# Antibody swaps against an amino acid thiolation domain protein

The target is an amino acid thiolation domain containing protein from Pseudonocardiaceae.

Target sequence: MARDTVLEQVEQCWRGVAPDPDLVPAPDENLFRGDVDSFVFIQFVRALGARFQVELPLVEIFENPTFRTVADCIGRTGE

Starting antibody Fv, numbered sequentially along each chain: VH: EVQLQQSGAELVKAGASVKLSCPASGLTILDHDIHWVKQRPEQGLEWIGRIVPEIGYTKFDPKFQGKATITADTSSNTAYLQLSSLTSEDTAVYYCARSYKRALDYWGQGTTLTVSS VL: DIQMTQSSSSFSVSLGDRVTITCKATEDIGSDLAWYQQKPGSAPRLLISGASSLQTGVPSRFSGSGSGKDYTLSITSLQTEDVATYYCQQYYDLPYTFGGGTKLEIK

This is the structural model for those sequences.
Amino acid sequence: MARDTVLEQVEQCWRGVAPDPDLVPAPDENLFRGDVDSFVFIQFVRALGARFQVELPLVEIFENPTFRTVADCIGRTGE
Amino acid sequence: EVQLQQSGAELVKAGASVKLSCPASGLTILDHDIHWVKQRPEQGLEWIGRIVPEIGYTKFDPKFQGKATITADTSSNTAYLQLSSLTSEDTAVYYCARSYKRALDYWGQGTTLTVSS
Amino acid sequence: DIQMTQSSSSFSVSLGDRVTITCKATEDIGSDLAWYQQKPGSAPRLLISGASSLQTGVPSRFSGSGSGKDYTLSITSLQTEDVATYYCQQYYDLPYTFGGGTKLEIK
Repeated sequence: MARDTVLEQVEQCWRGVAPDPDLVPAPDENLFRGDVDSFVFIQFVRALGARFQVELPLVEIFENPTFRTVADCIGRTGE
Repeated sequence: EVQLQQSGAELVKAGASVKLSCPASGLTILDHDIHWVKQRPEQGLEWIGRIVPEIGYTKFDPKFQGKATITADTSSNTAYLQLSSLTSEDTAVYYCARSYKRALDYWGQGTTLTVSS
Repeated sequence: DIQMTQSSSSFSVSLGDRVTITCKATEDIGSDLAWYQQKPGSAPRLLISGASSLQTGVPSRFSGSGSGKDYTLSITSLQTEDVATYYCQQYYDLPYTFGGGTKLEIK
């Protein structure tokens, strides 16, 4: 329930940085296939960390760069 | 203007290690992934790996795990490739390159490494 | 690993020819395909990314096409400066891999 709400916010934030805001990847899709550089992805993750007031584990997220991974990390308060 | 000004040719003995440098100008390496590519005449181009300089995150072709180490020094705007336990198979030209939207849009001029016995 | 195959290692060509270089992947790479030009003694130069997107400063006589596993680089009206080796490269999945190269030689 709470993670589904977080996932929607992660996807919404992605539209703000994606080359095509109408093209939203599936929750388990690898985000690096969409013409997004690592720098832009780091900025995206850091912006989400600031929004939710958590420090997100960039290395863990880079190992499996999906919306679901990011949302799961946000849902684990204090990380 | 973007430049990746690789270090000069190296002659190194088998069994030793070498550290090749890739200083950048006209770009800040924090903003880009930096890749390393090996070229031998009979083997063509081989992707070694890449670094995300801002966080130090690296990925390698499994063939180069344990052989290659990639680092970056953001204060000097320089990426590095270290090769260990050198053999004649390591004799090659080594390129650094940056990526933009994952394609390698700027390449250094290459560093020729020769491994002697 | 995704293997990239360029079936011809070299072509003998004449100035003004239309030249087509092919590249085949072992699996669908979603048009995450680049073409590089390399002249002797020089680094590769990116010509095309995303299978068909021409890089700034690359002459319009170069074009790329294809999807799935099969890709082509075309040169219309070959010029002397186009004599080089051409490599395809997939960036769909790690490790990134290159084709074996196709060398153009003047007849």

All structures and outcomes here come from computational predictions of the binding interface, not from measurements.

## The first and second heavy-chain loops

Round 1: What happens with heavy-chain D31->L and D33->N plus light-chain Y92->D?

Prediction: The design ranks worse, so the starting antibody remains the template for further swaps. The original residues meet target F39, S38 and R33, respectively. The variant cannot be placed reliably, and no single swap can be blamed.

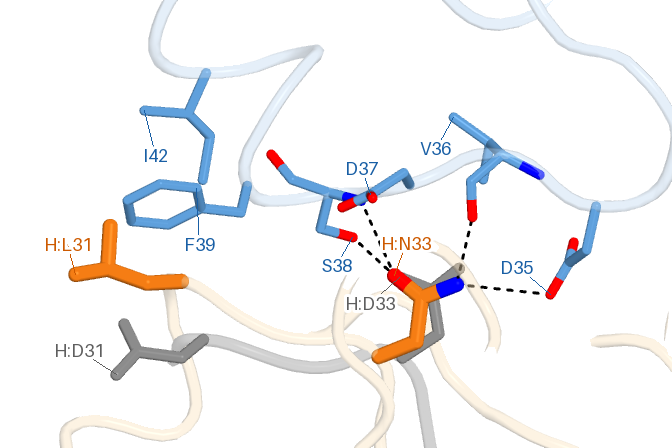
Heavy-chain D31->L and D33->N near target S38 and F39, with old side chains gray, new ones orange and target residues blue. The close-ups each come from a single predicted structure, whose polar contacts are dashed; the text goes by what most predictions agree on, which may be fewer bonds.

Round 2: How does heavy-chain Y57->L fare?

Prediction: Predicted binding is essentially unchanged, and the template stays. Tyrosine lies against target V59, F62 and E63 and hydrogen-bonds to E63. Leucine keeps only the F62 contact, suggesting that the hydrogen bond is dispensable here.

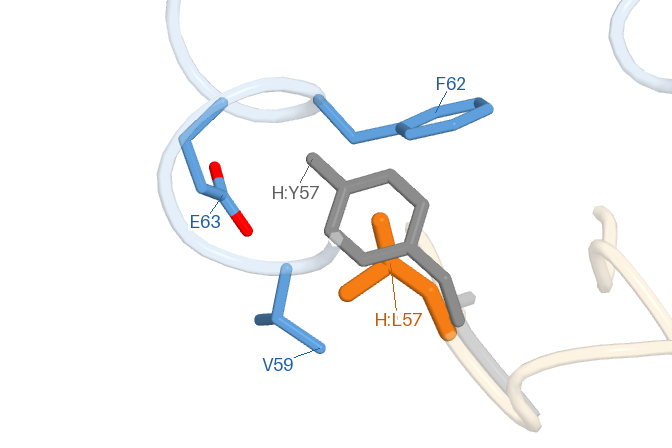
Heavy-chain Y57->L beside target V59, F62 and E63.

Round 3: What does heavy-chain L30->S do?

Prediction: Predicted affinity increases, and the swap enters the template. Both leucine and the smaller, polar serine only graze target F39, so the contacts do not explain the gain.

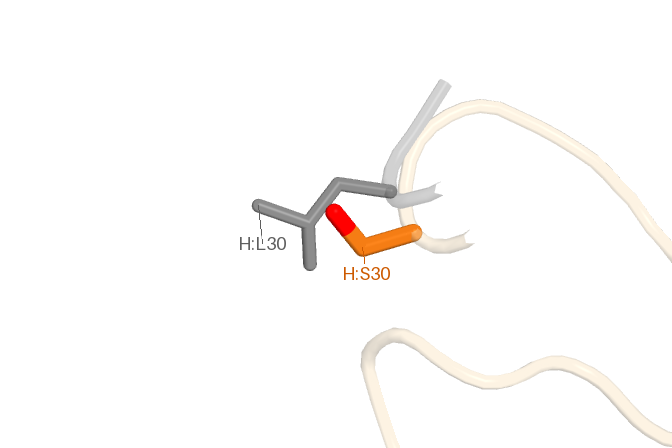
Heavy-chain L30->S, with no target residue near enough to draw.

## The target's loop and neighboring helices

Round 4: What follows from heavy-chain S99->E?

Prediction: The swap is computed to be favorable and is kept. Serine has no stable target contact, while glutamate sits near target D37, where like charges should repel. However, heavy-chain R102 gains packing against target D35, V36 and D37 while losing a hydrogen bond to the target R33 backbone. That rearrangement may outweigh the repulsion.

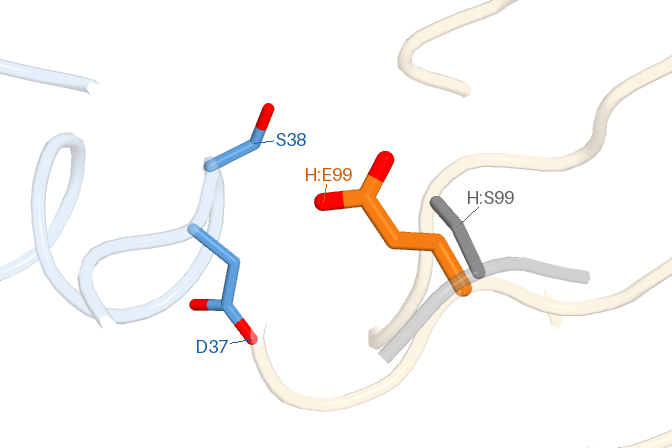
Heavy-chain S99->E near target D37 and S38.

Round 5: What about light-chain D32->T and Y91->W?

Prediction: Predicted binding is reduced, and neither is adopted. Threonine lacks aspartate's hydrogen bond to the target G34 backbone and only brushes target R33. Tryptophan loses tyrosine's faint touch on target G34. Heavy-chain K101 also loses its backbone hydrogen bond to target D37, so the grip on this loop appears looser.

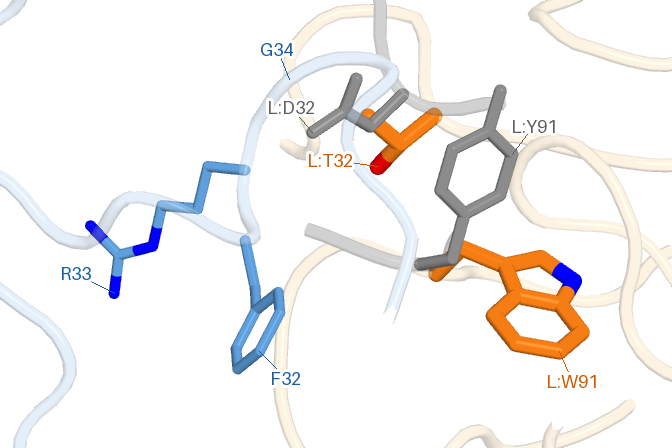
Light-chain D32->T and Y91->W beside target F32, R33 and G34.

Round 6: How do heavy-chain K59->I and light-chain Y92->S compare with the template?

Prediction: The pair ranks worse and is dropped. Uncharged isoleucine cannot keep lysine's salt bridge to target E63. Serine gives up tyrosine's packing and backbone hydrogen bond with target R33. Either loss could matter.

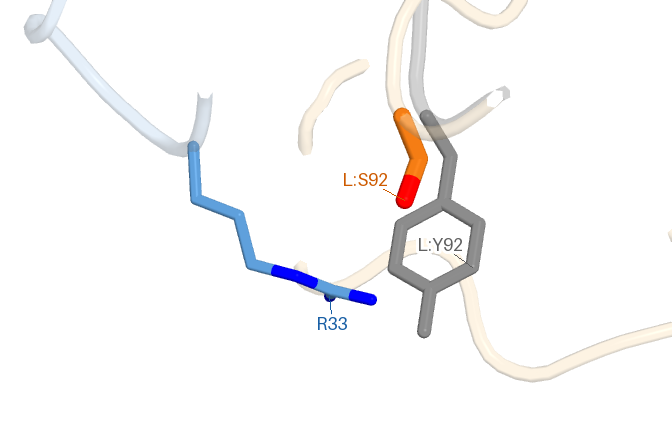
Light-chain Y92->S next to target R33.

Round 7: What comes of heavy-chain I55->M and Y100->W?

Prediction: Predicted affinity decreases, leaving the template as it is. Methionine extends isoleucine's contacts with target L58 and F62 to I42 and V59, while tryptophan loses tyrosine's marginal contact with target D37. Nearby, heavy-chain V52 leaves target F62, and heavy-chain K101 loses its backbone hydrogen bond to target D37. Extra packing at one position may be offset by losses elsewhere.

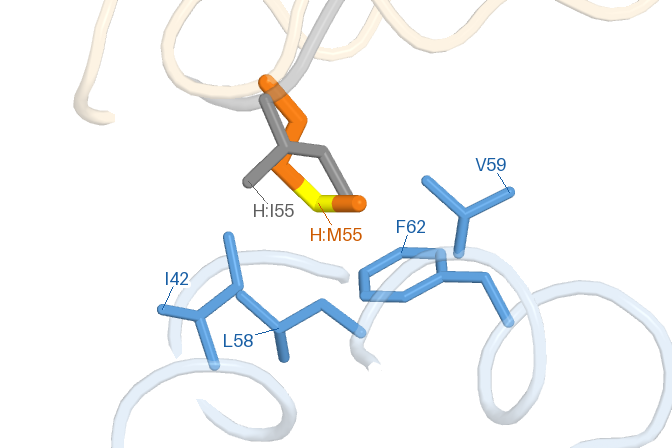
Heavy-chain I55->M among target I42, L58, V59 and F62.

Round 8: What is the effect of heavy-chain K101->L and R102->H?

Prediction: They are expected to reduce affinity and are not kept. Leucine still touches target D35 but lacks lysine's backbone hydrogen bond to D37. Arginine lies along the target loop from F32 to D37, whereas the shorter histidine packs only against F32 and hydrogen-bonds to the G34 and V36 backbone. The salt bridge from light-chain D93 to target R33 also disappears, and the new bonds apparently do not compensate.

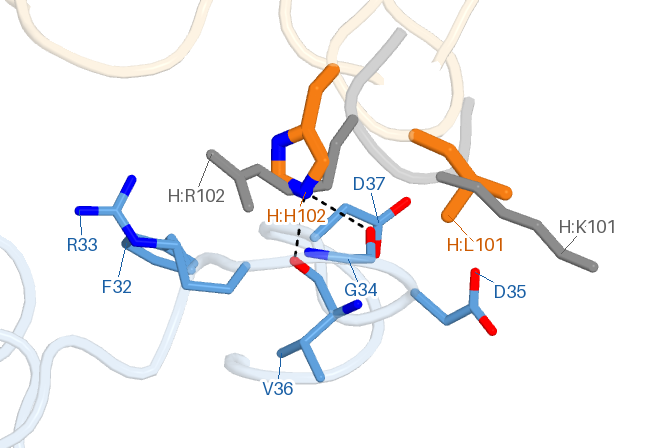
Heavy-chain K101->L and R102->H along target F32 through D37.

Round 9: How do heavy-chain D33->I, I55->L and E99->D fare together?

Prediction: The design ranks far worse and is set aside. In the template, these positions hydrogen-bond to target S38, pack against target L58 and F62, and sit near target D37, respectively. An isoleucine side chain cannot make that hydrogen bond, but without a dependable pose the cause stays uncertain.

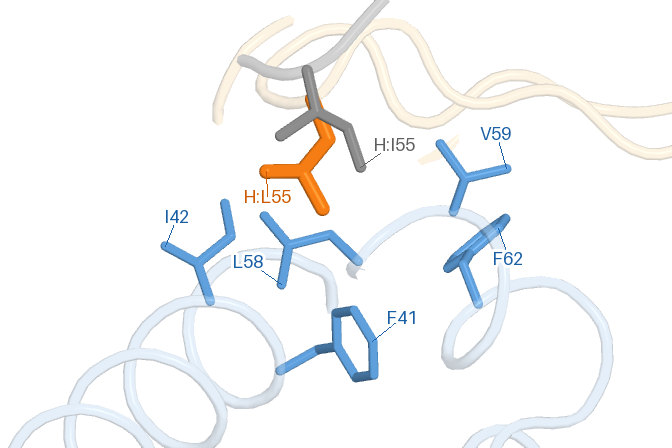
Heavy-chain I55->L near target F41, I42, L58, V59 and F62.

Round 10: What do heavy-chain D33->A and light-chain D93->K do?

Prediction: The combination is computed to be unfavorable, so the template holds. Alanine loses the hydrogen bond to target S38. Lysine replaces a salt bridge to target R33 with no lasting contact, as might be expected between positive charges.

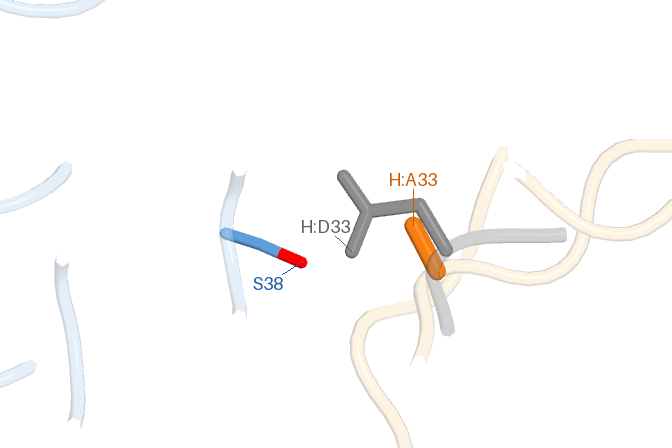
Heavy-chain D33->A beside target S38.

Round 11: What about heavy-chain D33->Y, V52->N and K101->N?

Prediction: Predicted binding is greatly reduced, and all are discarded. No trustworthy pose emerges. Bulky tyrosine may crowd target S38, and polar asparagine may suit target F62 less well than valine does. Lysine's contacts with target D35 and D37 are also at stake.

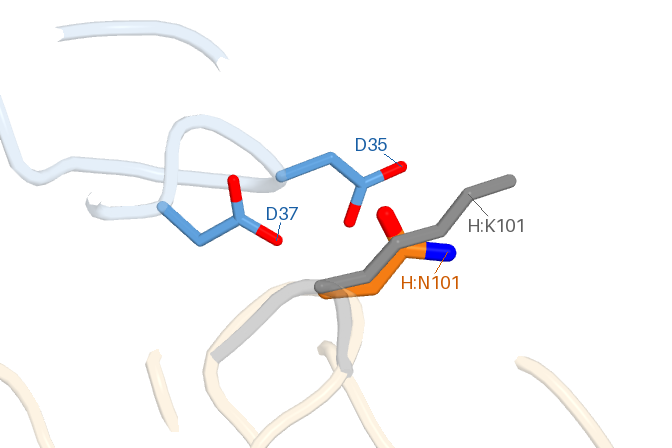
Heavy-chain K101->N near target D35 and D37, with the variant laid onto the template's pose.

Round 12: What results from heavy-chain Y100->K and light-chain D32->E?

Prediction: Predicted binding is improved, and both join the template. Lysine, like tyrosine, only skims target D37. Glutamate keeps aspartate's hydrogen bond to the target G34 backbone and adds packing against target R33. Its longer reach is a plausible explanation, although neither swap is tested alone.

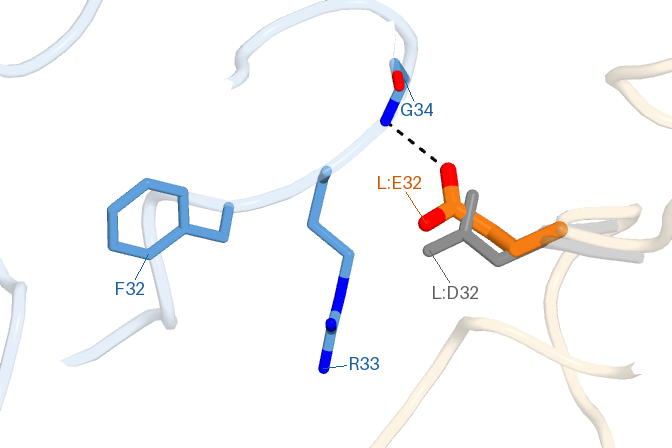
Light-chain D32->E beside target F32, R33 and G34.

Round 13: How does heavy-chain R102->S compare?

Prediction: Predicted affinity decreases sharply, so arginine stays. It packs against target F32, R33, V36 and D37 and hydrogen-bonds to the F32 backbone. Serine offers only a hydrogen bond to the target G34 backbone, and heavy-chain K101 loses its bond to target D37. Together with the histidine variant, this suggests that the loop favors a long side chain here.

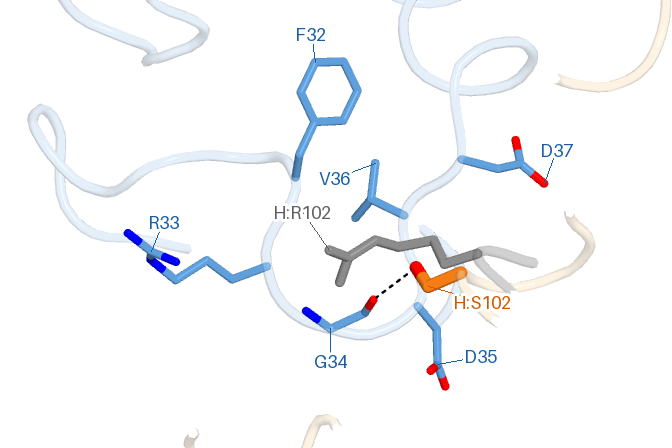
Heavy-chain R102->S along target F32 through D37.

## Around target F39, E63 and R33

Round 14: What happens with heavy-chain D33->S, Y57->R and K100->F?

Prediction: The set is expected to enhance affinity and is carried into the template. Serine preserves the hydrogen bond to target S38. Arginine keeps tyrosine's contact with target F62 and turns the hydrogen bond to E63 into a salt bridge. Phenylalanine rests against target F39, whereas lysine only grazes target D37.

The pose also shifts. Heavy-chain D31 and R50 gain salt bridges to target R46 and D35, respectively, and heavy-chain H32 meets target F39. Heavy-chain E54 and K59 lose their bridges to target R46 and E63. The gain cannot be assigned to any one swap.

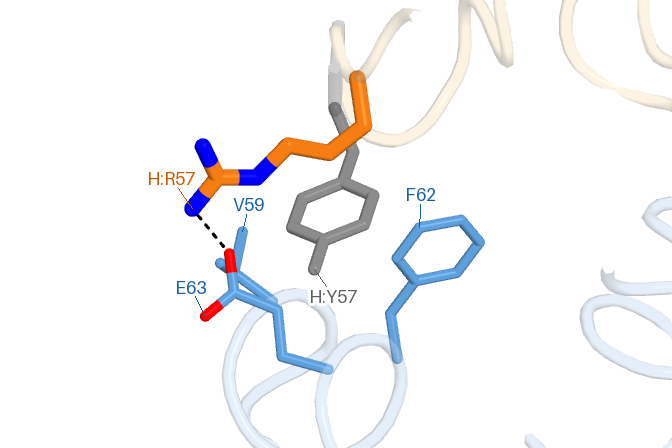
Heavy-chain Y57->R beside target V59, F62 and E63.

Round 15: What follows from heavy-chain D31->K, S33->D and V52->I?

Prediction: The design ranks far worse, and the template stands. No reliable pose is found. Lysine may repel target R46, the partner of the aspartate it replaces, and isoleucine may crowd valine's place against target S38 and F62. Aspartate at heavy-chain position 33 bonds to target S38 in earlier templates but might not fit the shifted pose.

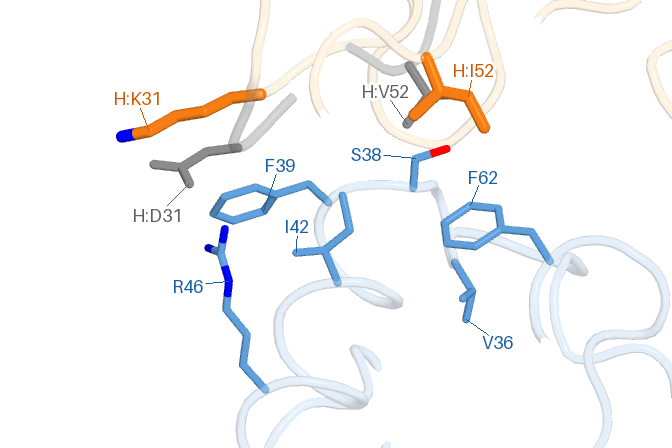
Heavy-chain D31->K and V52->I near target S38, F39, R46 and F62.

Round 16: How do heavy-chain H32->W and E99->N fare with light-chain Y96->H?

Prediction: They are computed to be strongly unfavorable and are left out. In the template, histidine contacts target F39, glutamate lies near target D37, and tyrosine brushes target D35. The variant's placement is too uncertain for contacts to explain the drop.

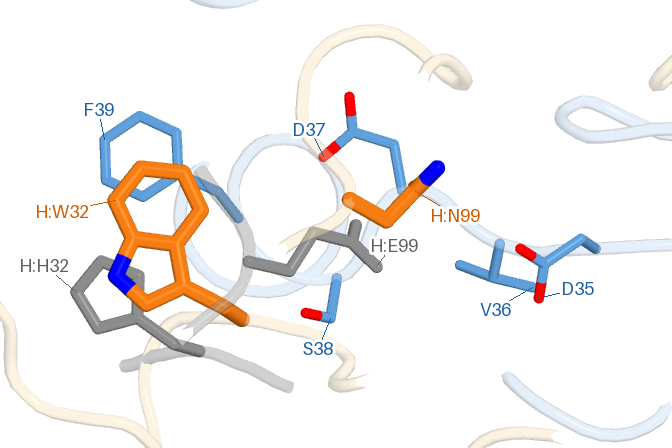
Heavy-chain H32->W and E99->N near target D35 through F39.

Round 17: What does light-chain D93->N do?

Prediction: Predicted binding is about the same, and the template keeps aspartate. The salt bridge to target R33 becomes a hydrogen bond, suggesting that a neutral polar partner is enough here.

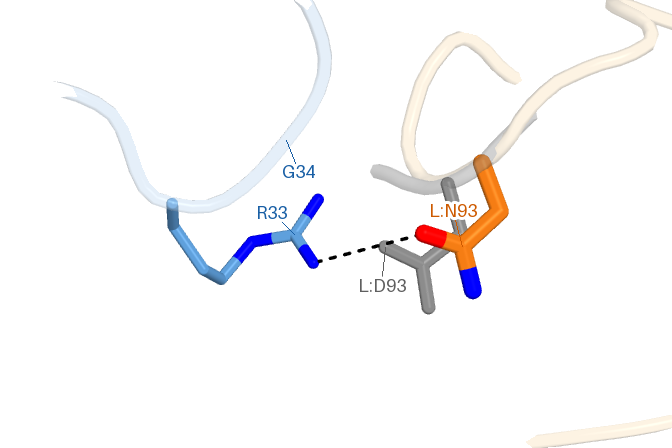
Light-chain D93->N beside target R33 and G34.

## The whole interface

The best design is the template from round 14, which ranks far better than the start. It carries heavy-chain L30->S, D33->S, Y57->R, S99->E and Y100->F, plus light-chain D32->E.

Final sequence: VH: EVQLQQSGAELVKAGASVKLSCPASGLTISDHSIHWVKQRPEQGLEWIGRIVPEIGRTKFDPKFQGKATITADTSSNTAYLQLSSLTSEDTAVYYCAREFKRALDYWGQGTTLTVSS VL: DIQMTQSSSSFSVSLGDRVTITCKATEDIGSELAWYQQKPGSAPRLLISGASSLQTGVPSRFSGSGSGKDYTLSITSLQTEDVATYYCQQYYDLPYTFGGGTKLEIK

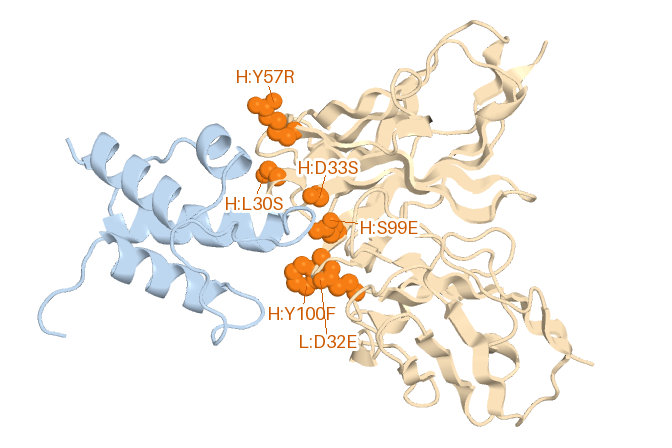
The final complex, with the target pale blue, the antibody pale orange and side chains that differ from the start as orange spheres.

What does this target want from a binder?

On the target's helices, the predictions favor nonpolar packing flanked by complementary charges. Heavy-chain V52 and I55 cover the patch around target F62, while the rings of heavy-chain H32 and F100 meet target F39. Acidic heavy-chain D31 pairs with target R46, and basic heavy-chain R57 with target E63. Target S38 appears to prefer a small hydrogen-bonding partner at heavy-chain position 33.

On the target's loop, they favor arginine at heavy-chain position 102, which ends up against target D37. Target R33 is held by light-chain E32, Y92 and D93, with asparagine tolerated in place of the last. Heavy-chain S30 and E99 are each favored too, though their own contacts do not show why.

The predictions argue most directly against shrinking heavy-chain R102. Combined swaps also caution, less conclusively, against placing lysine opposite target R33 or R46, removing the ring of light-chain Y92, or putting nonpolar or bulky side chains at heavy-chain position 33.